# Editing an antibody against a GCN5 family acetyltransferase

The target was a GCN5 family acetyltransferase from Actinomycetes.

Target sequence: MLTVVPVDQASWADLQAIFGDRGDPARCRCQYFKDTPAEWRSGTAEERAERLRAQTADHATGLVAYLGGEPAGWCAVEPRTAYRRLLTSRLVWAGRDEDKADDGVWAVTCFVTRKGFRRQGVSTALAKAAGEFARERGARAVEGYPLVVEPGQKLAWPGELFVGTTGIFADAGFTEVSRPTARRVVMRLTC

Starting antibody Fv, numbered sequentially along each chain: VH: EVKLDETGGGLVQPGRPMKLSCVASGFDFEEAWMNWVRQSPEKGLEWVAQILDPWYDSETYYSDSVKGRFTISRDDSKSSVYLQMNNLRVEDMGIYYCTGTLGDFVYWGQGTSVTVSS VL: DVVMTQTPLSLPVSLGDQASISCRSSQSIEDFFFDSNLRWYLQKPGQSPKVLIYKASNRDSGVPDRFSGSGSGTDFTLKISRVEAEDLGVYFCSQHYDFPITFGGGTKLEIK

The predicted pose of the binder on its target:
Amino acid sequence: MLTVVPVDQASWADLQAIFGDRGDPARCRCQYFKDTPAEWRSGTAEERAERLRAQTADHATGLVAYLGGEPAGWCAVEPRTAYRRLLTSRLVWAGRDEDKADDGVWAVTCFVTRKGFRRQGVSTALAKAAGEFARERGARAVEGYPLVVEPGQKLAWPGELFVGTTGIFADAGFTEVSRPTARRVVMRLTC
Amino acid sequence: EVKLDETGGGLVQPGRPMKLSCVASGFDFEEAWMNWVRQSPEKGLEWVAQILDPWYDSETYYSDSVKGRFTISRDDSKSSVYLQMNNLRVEDMGIYYCTGTLGDFVYWGQGTSVTVSS
Amino acid sequence: DVVMTQTPLSLPVSLGDQASISCRSSQSIEDFFFDSNLRWYLQKPGQSPKVLIYKASNRDSGVPDRFSGSGSGTDFTLKISRVEAEDLGVYFCSQHYDFPITFGGGTKLEIK
Repeated sequence: MLTVVPVDQASWADLQAIFGDRGDPARCRCQYFKDTPAEWRSGTAEERAERLRAQTADHATGLVAYLGGEPAGWCAVEPRTAYRRLLTSRLVWAGRDEDKADDGVWAVTCFVTRKGFRRQGVSTALAKAAGEFARERGARAVEGYPLVVEPGQKLAWPGELFVGTTGIFADAGFTEVSRPTARRVVMRLTC
Repeated sequence: EVKLDETGGGLVQPGRPMKLSCVASGFDFEEAWMNWVRQSPEKGLEWVAQILDPWYDSETYYSDSVKGRFTISRDDSKSSVYLQMNNLRVEDMGIYYCTGTLGDFVYWGQGTSVTVSS
Repeated sequence: DVVMTQTPLSLPVSLGDQASISCRSSQSIEDFFFDSNLRWYLQKPGQSPKVLIYKASNRDSGVPDRFSGSGSGTDFTLKISRVEAEDLGVYFCSQHYDFPITFGGGTKLEIK
């Protein structure tokens, strides 16, 4: 039984169980899109964990998935304007004429599936719930920035998978609205 | 101080096996992705195999030229990475480097020589 | 496979000269963060390669500021502002974006 709740209805202990204490999730804590390049390079895993704790204590900045009562996954979802790195991204803005300050467009920027809970639909459930969550809070649209994983193409670093894949977002009802490169797309769900 | 110490190279006849070892120190080995890279005068630098950290279930990747013949493995309790090379060919000869990455940090060993000759 | 092409193959210089080495990839190696996954190495005679530059433009720890990397996407340049004797050797670029990981053929920096 797979359920998804806003993070303010989950414990910090459950969120820590999802991120773990080793590996890429523990080092990133989904802070990448909130950092400038300089802040990212100089920051520590401990500093990023403390920022995540403060952010999630302040308001629901993401969603937590439970599978069989166990914390299984996380996704970050906020207004697009909350993610400073996106303001300067060529990916987001290439060929698009939109107001960068528009709080009506939200973004799903980072998925973490707890080790031992992979390949059980957790990320797809989170992406679907992110659309509902954002709509309930007045969003006109939700975006994701997934990788295109084509037949026969191997992934050089699985860390890029934290943004999700086109399959996950397509299964969640998102459609492609921009393709600035062969492997990088913008997908959108209109609320 | 970071060190990557490769051992196990030497002379081997074609068709025979050889196992390389690399012992690491000075960085968090369990968080690192480890590789073998070889160098020959004819082909230059050539990536051979990669093994990821345990978060990614220590998943392995191989170049097409060695797939099915070579096996990379790691023992995190010994901070060690290995390359089992089966059915060696003359074109496999060269200097084999153990390399590691930890975030933006990149580490190389000094290499061990593999000579494949009848 | 992503082909990495270096030019020139040999670069004779006098000590104190500026040197410039080009590396081109057959396709973009820019990741979803817009970082180019390009490294530069120096291999001195009898030694293993040593990383100089990561992500196209960032100097590794202890690398002198006379080394600079630039470029993005497919076109990359390593510059040495004033060549010293310790800079002589073979320079390699590599991409770490797509499998298989691939290296340039090398550029030998040598005395005229």

Every structure and binding outcome described here was computed, not measured.

## Round 1: VL E30K and F99R

The opening edits were E to K at VL position 30 and F to R at VL position 99: predicted binding worsened. E30 had formed a salt bridge with target R90, and F99 had rested against the target's K154–A156 loop. The variant could not be placed reliably. Both edits put positive charge near basic target residues, a plausible cause, and neither was kept.

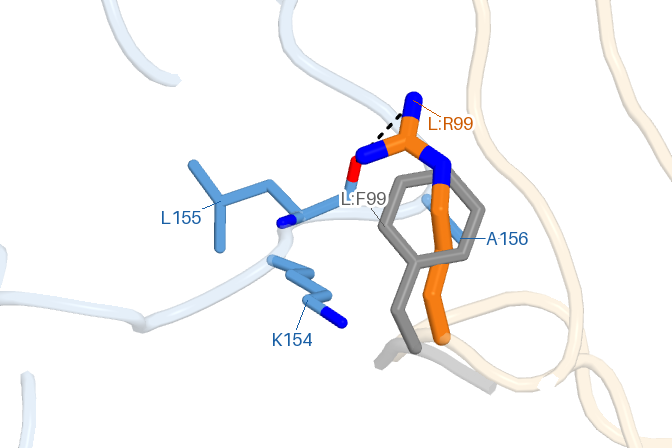
VL F99R beside target K154, L155 and A156, with the old side chain gray, the new one orange and the target blue. Each close-up shows one of several predicted models, with close polar atoms joined by dashes; some don't hold up in repeat predictions, and the text doesn't count them.

## Round 2: VH D57Q and VL Y97E

The predicted effect of D to Q at VH position 57 with Y to E at VL position 97 was severely detrimental. D57 had paired with target K115 and R118, while Y97 had lain against target E160 and R183. No dependable pose emerged. Losing salt bridges or placing an acid near E160 could each explain the drop.

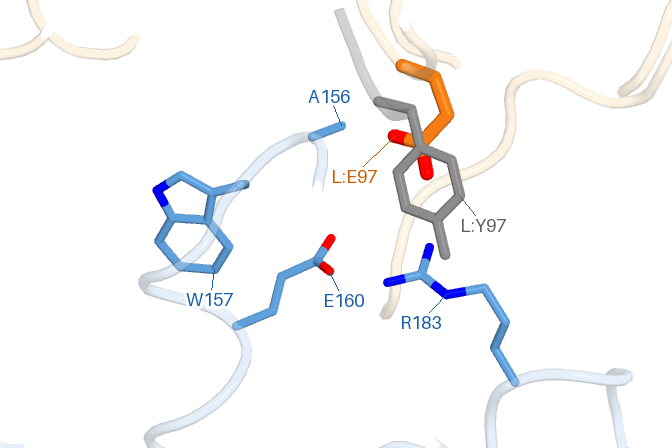
VL Y97E with target A156, W157, E160 and R183.

## Round 3: VH D28Y

Per the model, D to Y at VH position 28 probably lowered affinity a great deal. This CDR-H1 aspartate had made a salt bridge with target R22, which neutral tyrosine cannot replace. The variant's pose was uncertain, and the starting antibody remained the working design.

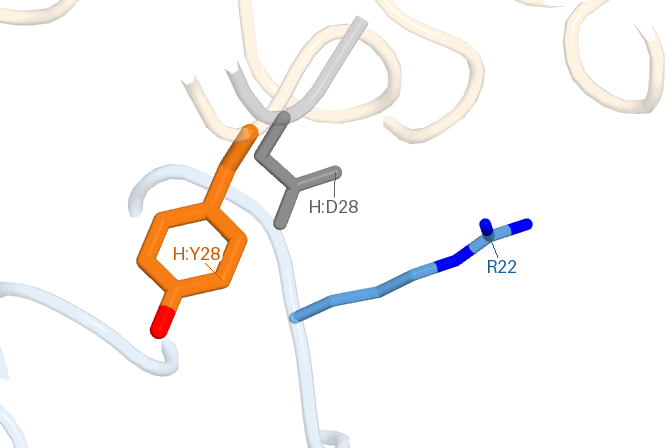
VH D28Y beside target R22.

## Round 4: VL D31F and F99L

Changing D to F at VL position 31 and F to L at VL position 99 rendered the antibody a far stronger predicted binder. In CDR-L1, D31 had sat close to the like-charged target E160; F31 instead packed against E160 and W157. In CDR-L3, L99 kept the contacts with target K154–A156 and added a backbone-to-backbone hydrogen bond with K154.

Relieved repulsion and a better loop fit may both have helped. The pair entered the working design.

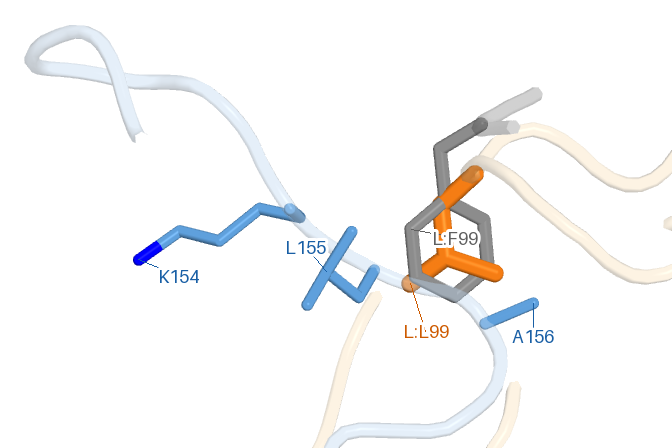
VL F99L with target K154, L155 and A156.

## Round 5: VH D53S and P54H

With D to S at VH position 53 and P to H at VH position 54, predicted affinity fell sharply. D53 had only grazed target G23, and S53 made no lasting contact. H54 retained proline's backbone hydrogen bond to target K115. These small differences did not explain the loss, though proline may have been holding CDR-H2 in shape. Both edits were dropped.

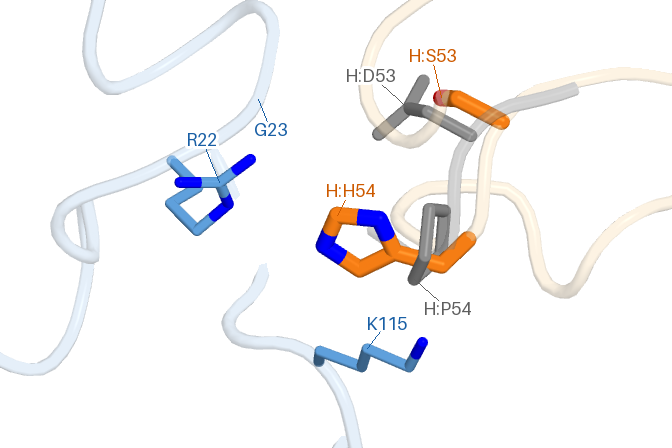
VH P54H and D53S with target R22, G23 and K115.

## Round 6: VL F31I and L99I

Where F to I at VL position 31 and L to I at VL position 99 were made, modelled affinity was roughly preserved. I31 still packed against target W157 and E160. I99 lost target L155 but kept the backbone bond to K154, and VH E59 gained a salt bridge to that lysine. Position 31 apparently did not require an aromatic ring. The working design stayed unchanged.

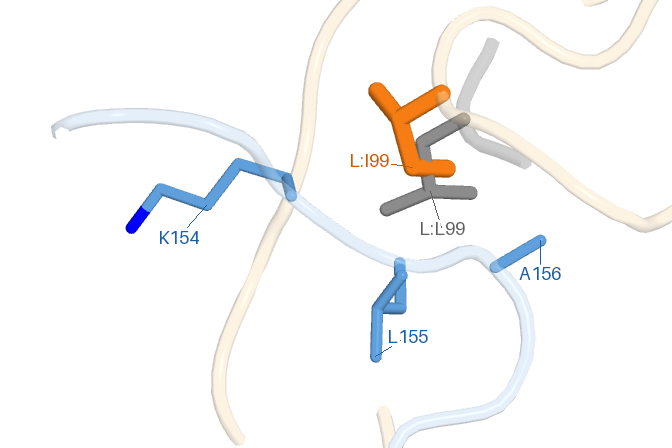
VL L99I with target K154, L155 and A156.

## Round 7: VL H96W and D98Y

Next came H to W at VL position 96 and D to Y at VL position 98: predicted binding improved. Tryptophan, like histidine, only brushed target A156. Y98 gave up a salt bridge with target R183 but spread across Q153, L155 and R183, and VL Q27 gained a hydrogen bond to Q153. The broader contact suggested a role for tyrosine, although neither edit was tested alone. Both were carried forward.

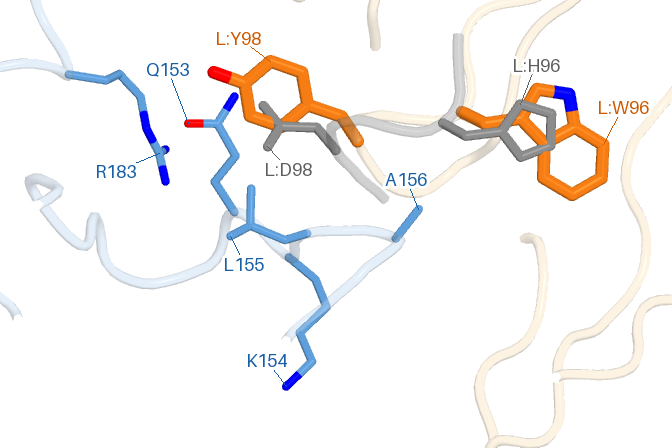
VL D98Y and H96W with target Q153–A156 and R183.

## Round 8: VH D28Y and VL F31Y

The computed effect of D to Y at VH position 28 with F to Y at VL position 31 was strongly detrimental. Y31 packed against target E160, as F31 had, and also reached W157. Y28 lost the salt bridge to target R22, while VH E31 and W55 lost contact with target G23. Given round 3, Y28 was the likelier cause. Neither edit stayed.

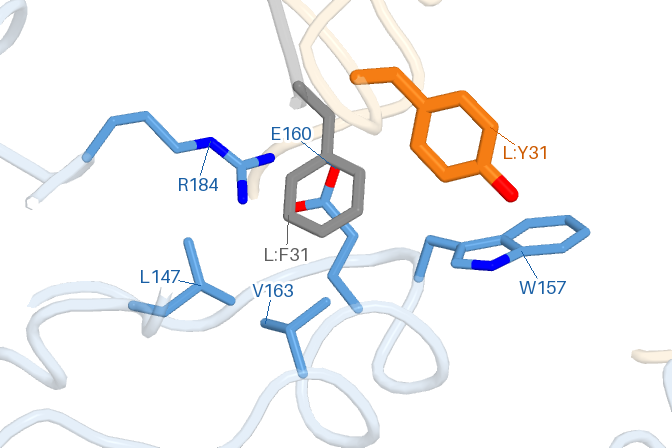
VL F31Y with target L147, W157, E160, V163 and R184.

## Round 9: VH D104L

In the model, D to L at VH position 104 probably lowered affinity. This CDR-H3 aspartate had lightly touched target W40 and R41; leucine packed against R41. Elsewhere, VL F34 traded target R85 and S89 for W157, and VL D35 lost its hydrogen bond to target Y32. The local gain seemingly did not offset that rearrangement, and D104 was retained.

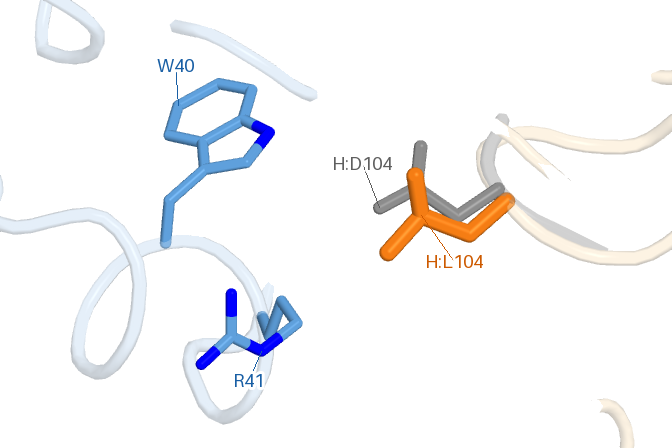
VH D104L with target W40 and R41.

## Round 10: VL Y98Q

Changing Y to Q at VL position 98 made the antibody a weaker predicted binder. Glutamine hydrogen-bonded to target R183 but gave up tyrosine's packing against Q153, L155 and R183, and the bond from VL Q27 to target Q153 disappeared. A broad ring seemed to suit this surface better than one polar link, so Y98 stayed.

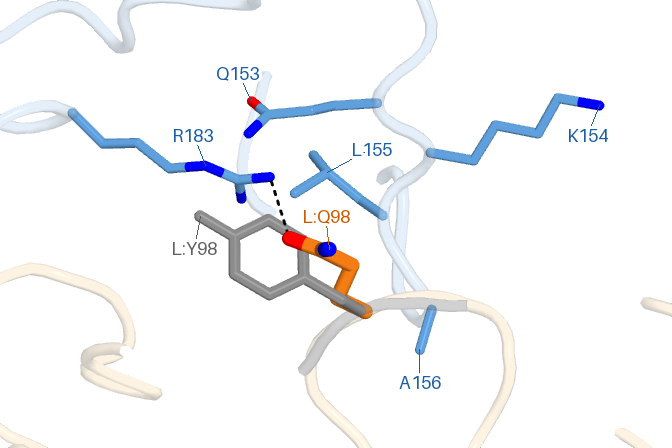
VL Y98Q with target Q153–A156 and R183.

## Round 11: VH E30P and D57N

With E to P at VH position 30 and D to N at VH position 57, computed affinity fell. E30's salt bridge with target R22 and D57's with target K115 and R118 all dwindled to glancing contacts. Asparagine is close to aspartate in shape, which pointed to charge as the missing feature there, though the proline may have contributed too. Both acids were kept.

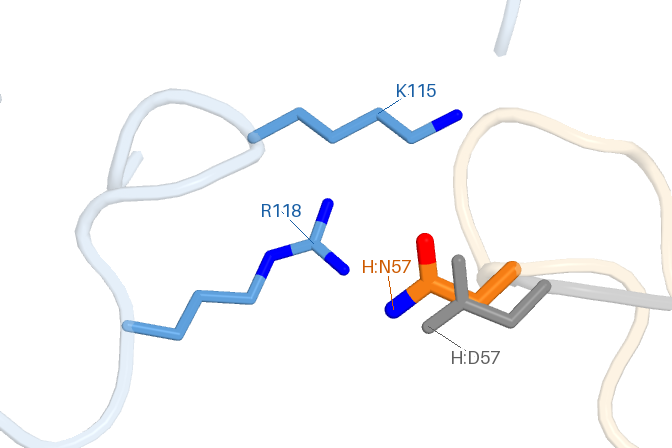
VH D57N with target K115 and R118.

## Round 12: VH D28G

Where G replaced D at VH position 28, predicted affinity dropped steeply. The salt bridge to target R22 vanished, as did VH E31's hydrogen bond to the target G23 backbone. Since both tiny glycine and bulky tyrosine fared badly, loss of the carboxylate was a better explanation than crowding. D28 remained.

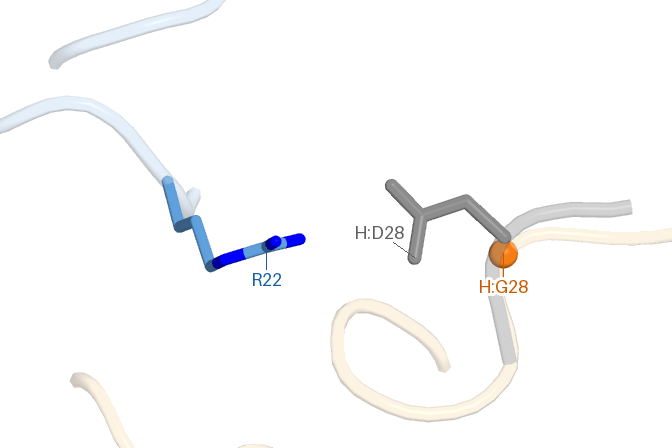
VH D28G beside target R22.

## Round 13: VH W55Y

This round's edit was W to Y at VH position 55: modelled binding improved. Tyrosine kept tryptophan's packing against target G23, P25 and F162 and its backbone hydrogen bond to R118. The gains lay elsewhere: VL F31 reached target W157, VL F34 reached L86, and VL S72 hydrogen-bonded to R90. The smaller ring may have let the whole Fv settle better. Y55 joined the working design.

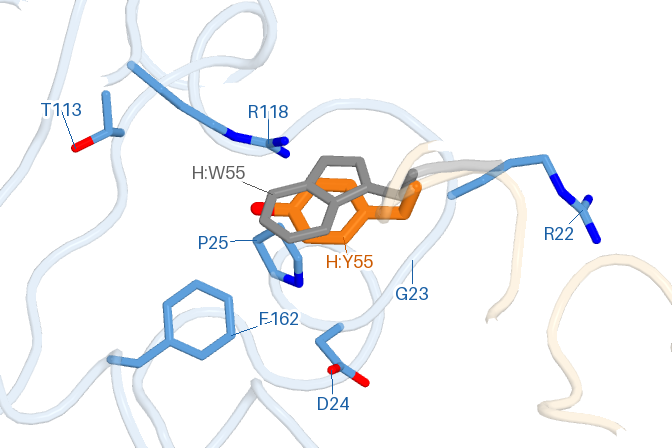
VH W55Y with target R22–P25, T113, R118 and F162.

## Round 14: VH E30R and Q50F

The expected effect of E to R at VH position 30 with Q to F at VH position 50 was detrimental. R30 still packed against target R22, but a salt bridge became a meeting of like charges. F50 touched target A156 yet could not make glutamine's hydrogen bond to its backbone. Either loss could have mattered, and both edits were discarded.

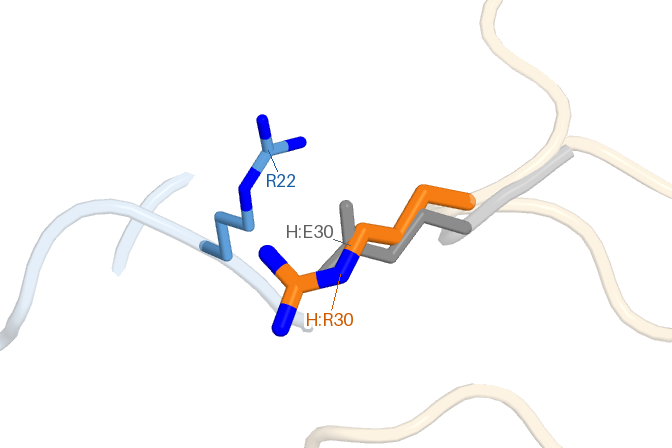
VH E30R beside target R22.

## Round 15: VH E31D and VL S57T

According to the model, E to D at VH position 31 with S to T at VL position 57 probably left affinity about the same. The shorter acid kept the salt bridges to target R22 and R27 and the hydrogen bond to G23's backbone. Neither residue at VL position 57 made lasting target contact. Some CDR-L1 packing was lost without evident cost, and the working design stood.

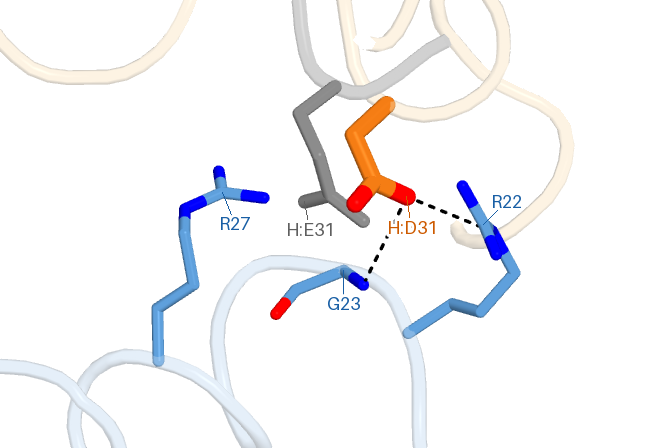
VH E31D with target R22, G23 and R27.

## Round 16: VH E31D and VL F31N

Changing E to D at VH position 31 and F to N at VL position 31 rendered the antibody a much weaker predicted binder. VH D31 kept both salt bridges but lost its packing on target R22 and its bond to G23. VL N31 exchanged packing against target W157 and E160 for a backbone hydrogen bond to R184, and neighboring VL F32 lost target Y32 and W157. Because E31D had been tolerated in round 15, the polar asparagine was the likelier cause. Neither edit was kept.

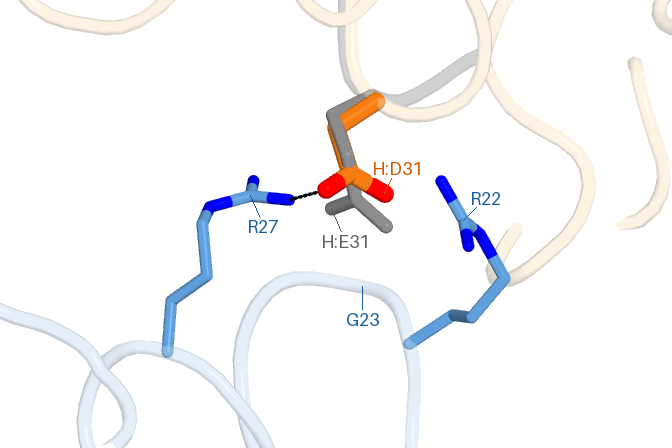
VH E31D and the nearby target residues R22, G23 and R27.

## The resulting design

The best design came from round 13 and carried VH W55Y with VL D31F, H96W, D98Y and F99L. It was predicted to bind far better than the start, with a confidently modelled interface.

Its sequence: VH: EVKLDETGGGLVQPGRPMKLSCVASGFDFEEAWMNWVRQSPEKGLEWVAQILDPYYDSETYYSDSVKGRFTISRDDSKSSVYLQMNNLRVEDMGIYYCTGTLGDFVYWGQGTSVTVSS VL: DVVMTQTPLSLPVSLGDQASISCRSSQSIEFFFFDSNLRWYLQKPGQSPKVLIYKASNRDSGVPDRFSGSGSGTDFTLKISRVEAEDLGVYFCSQWYYLPITFGGGTKLEIK

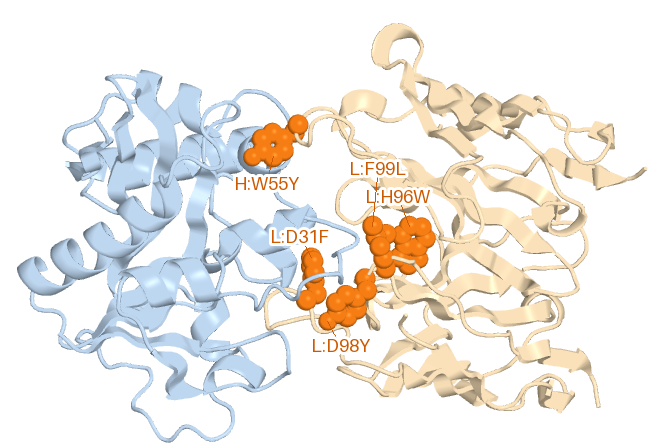
The whole complex, with the target pale blue, the antibody pale orange and side chains that differ from the start as orange spheres.

## What this target wants

On VH, the predictions favored acids facing the target's basic residues: D28 and E30 at R22, E or D at position 31 for R22 and R27, and D57 at K115 and R118. The evidence was clearest for D28. At VH position 55, tyrosine was preferred to tryptophan.

On VL, they favored a nonpolar side chain, F or I, at position 31 against target W157 and E160, beside the packing of VL F32, F33 and F34. Along the target's Q153–A156 loop, the best designs had Y97, Y98 and L or I at position 99.

The predictions argued against removing or reversing the VH acids, placing D or N at VL position 31, and replacing VL Y98 with glutamine. They also counselled caution at VH D53, P54 and D104, where modest contacts did not mean that edits were safe.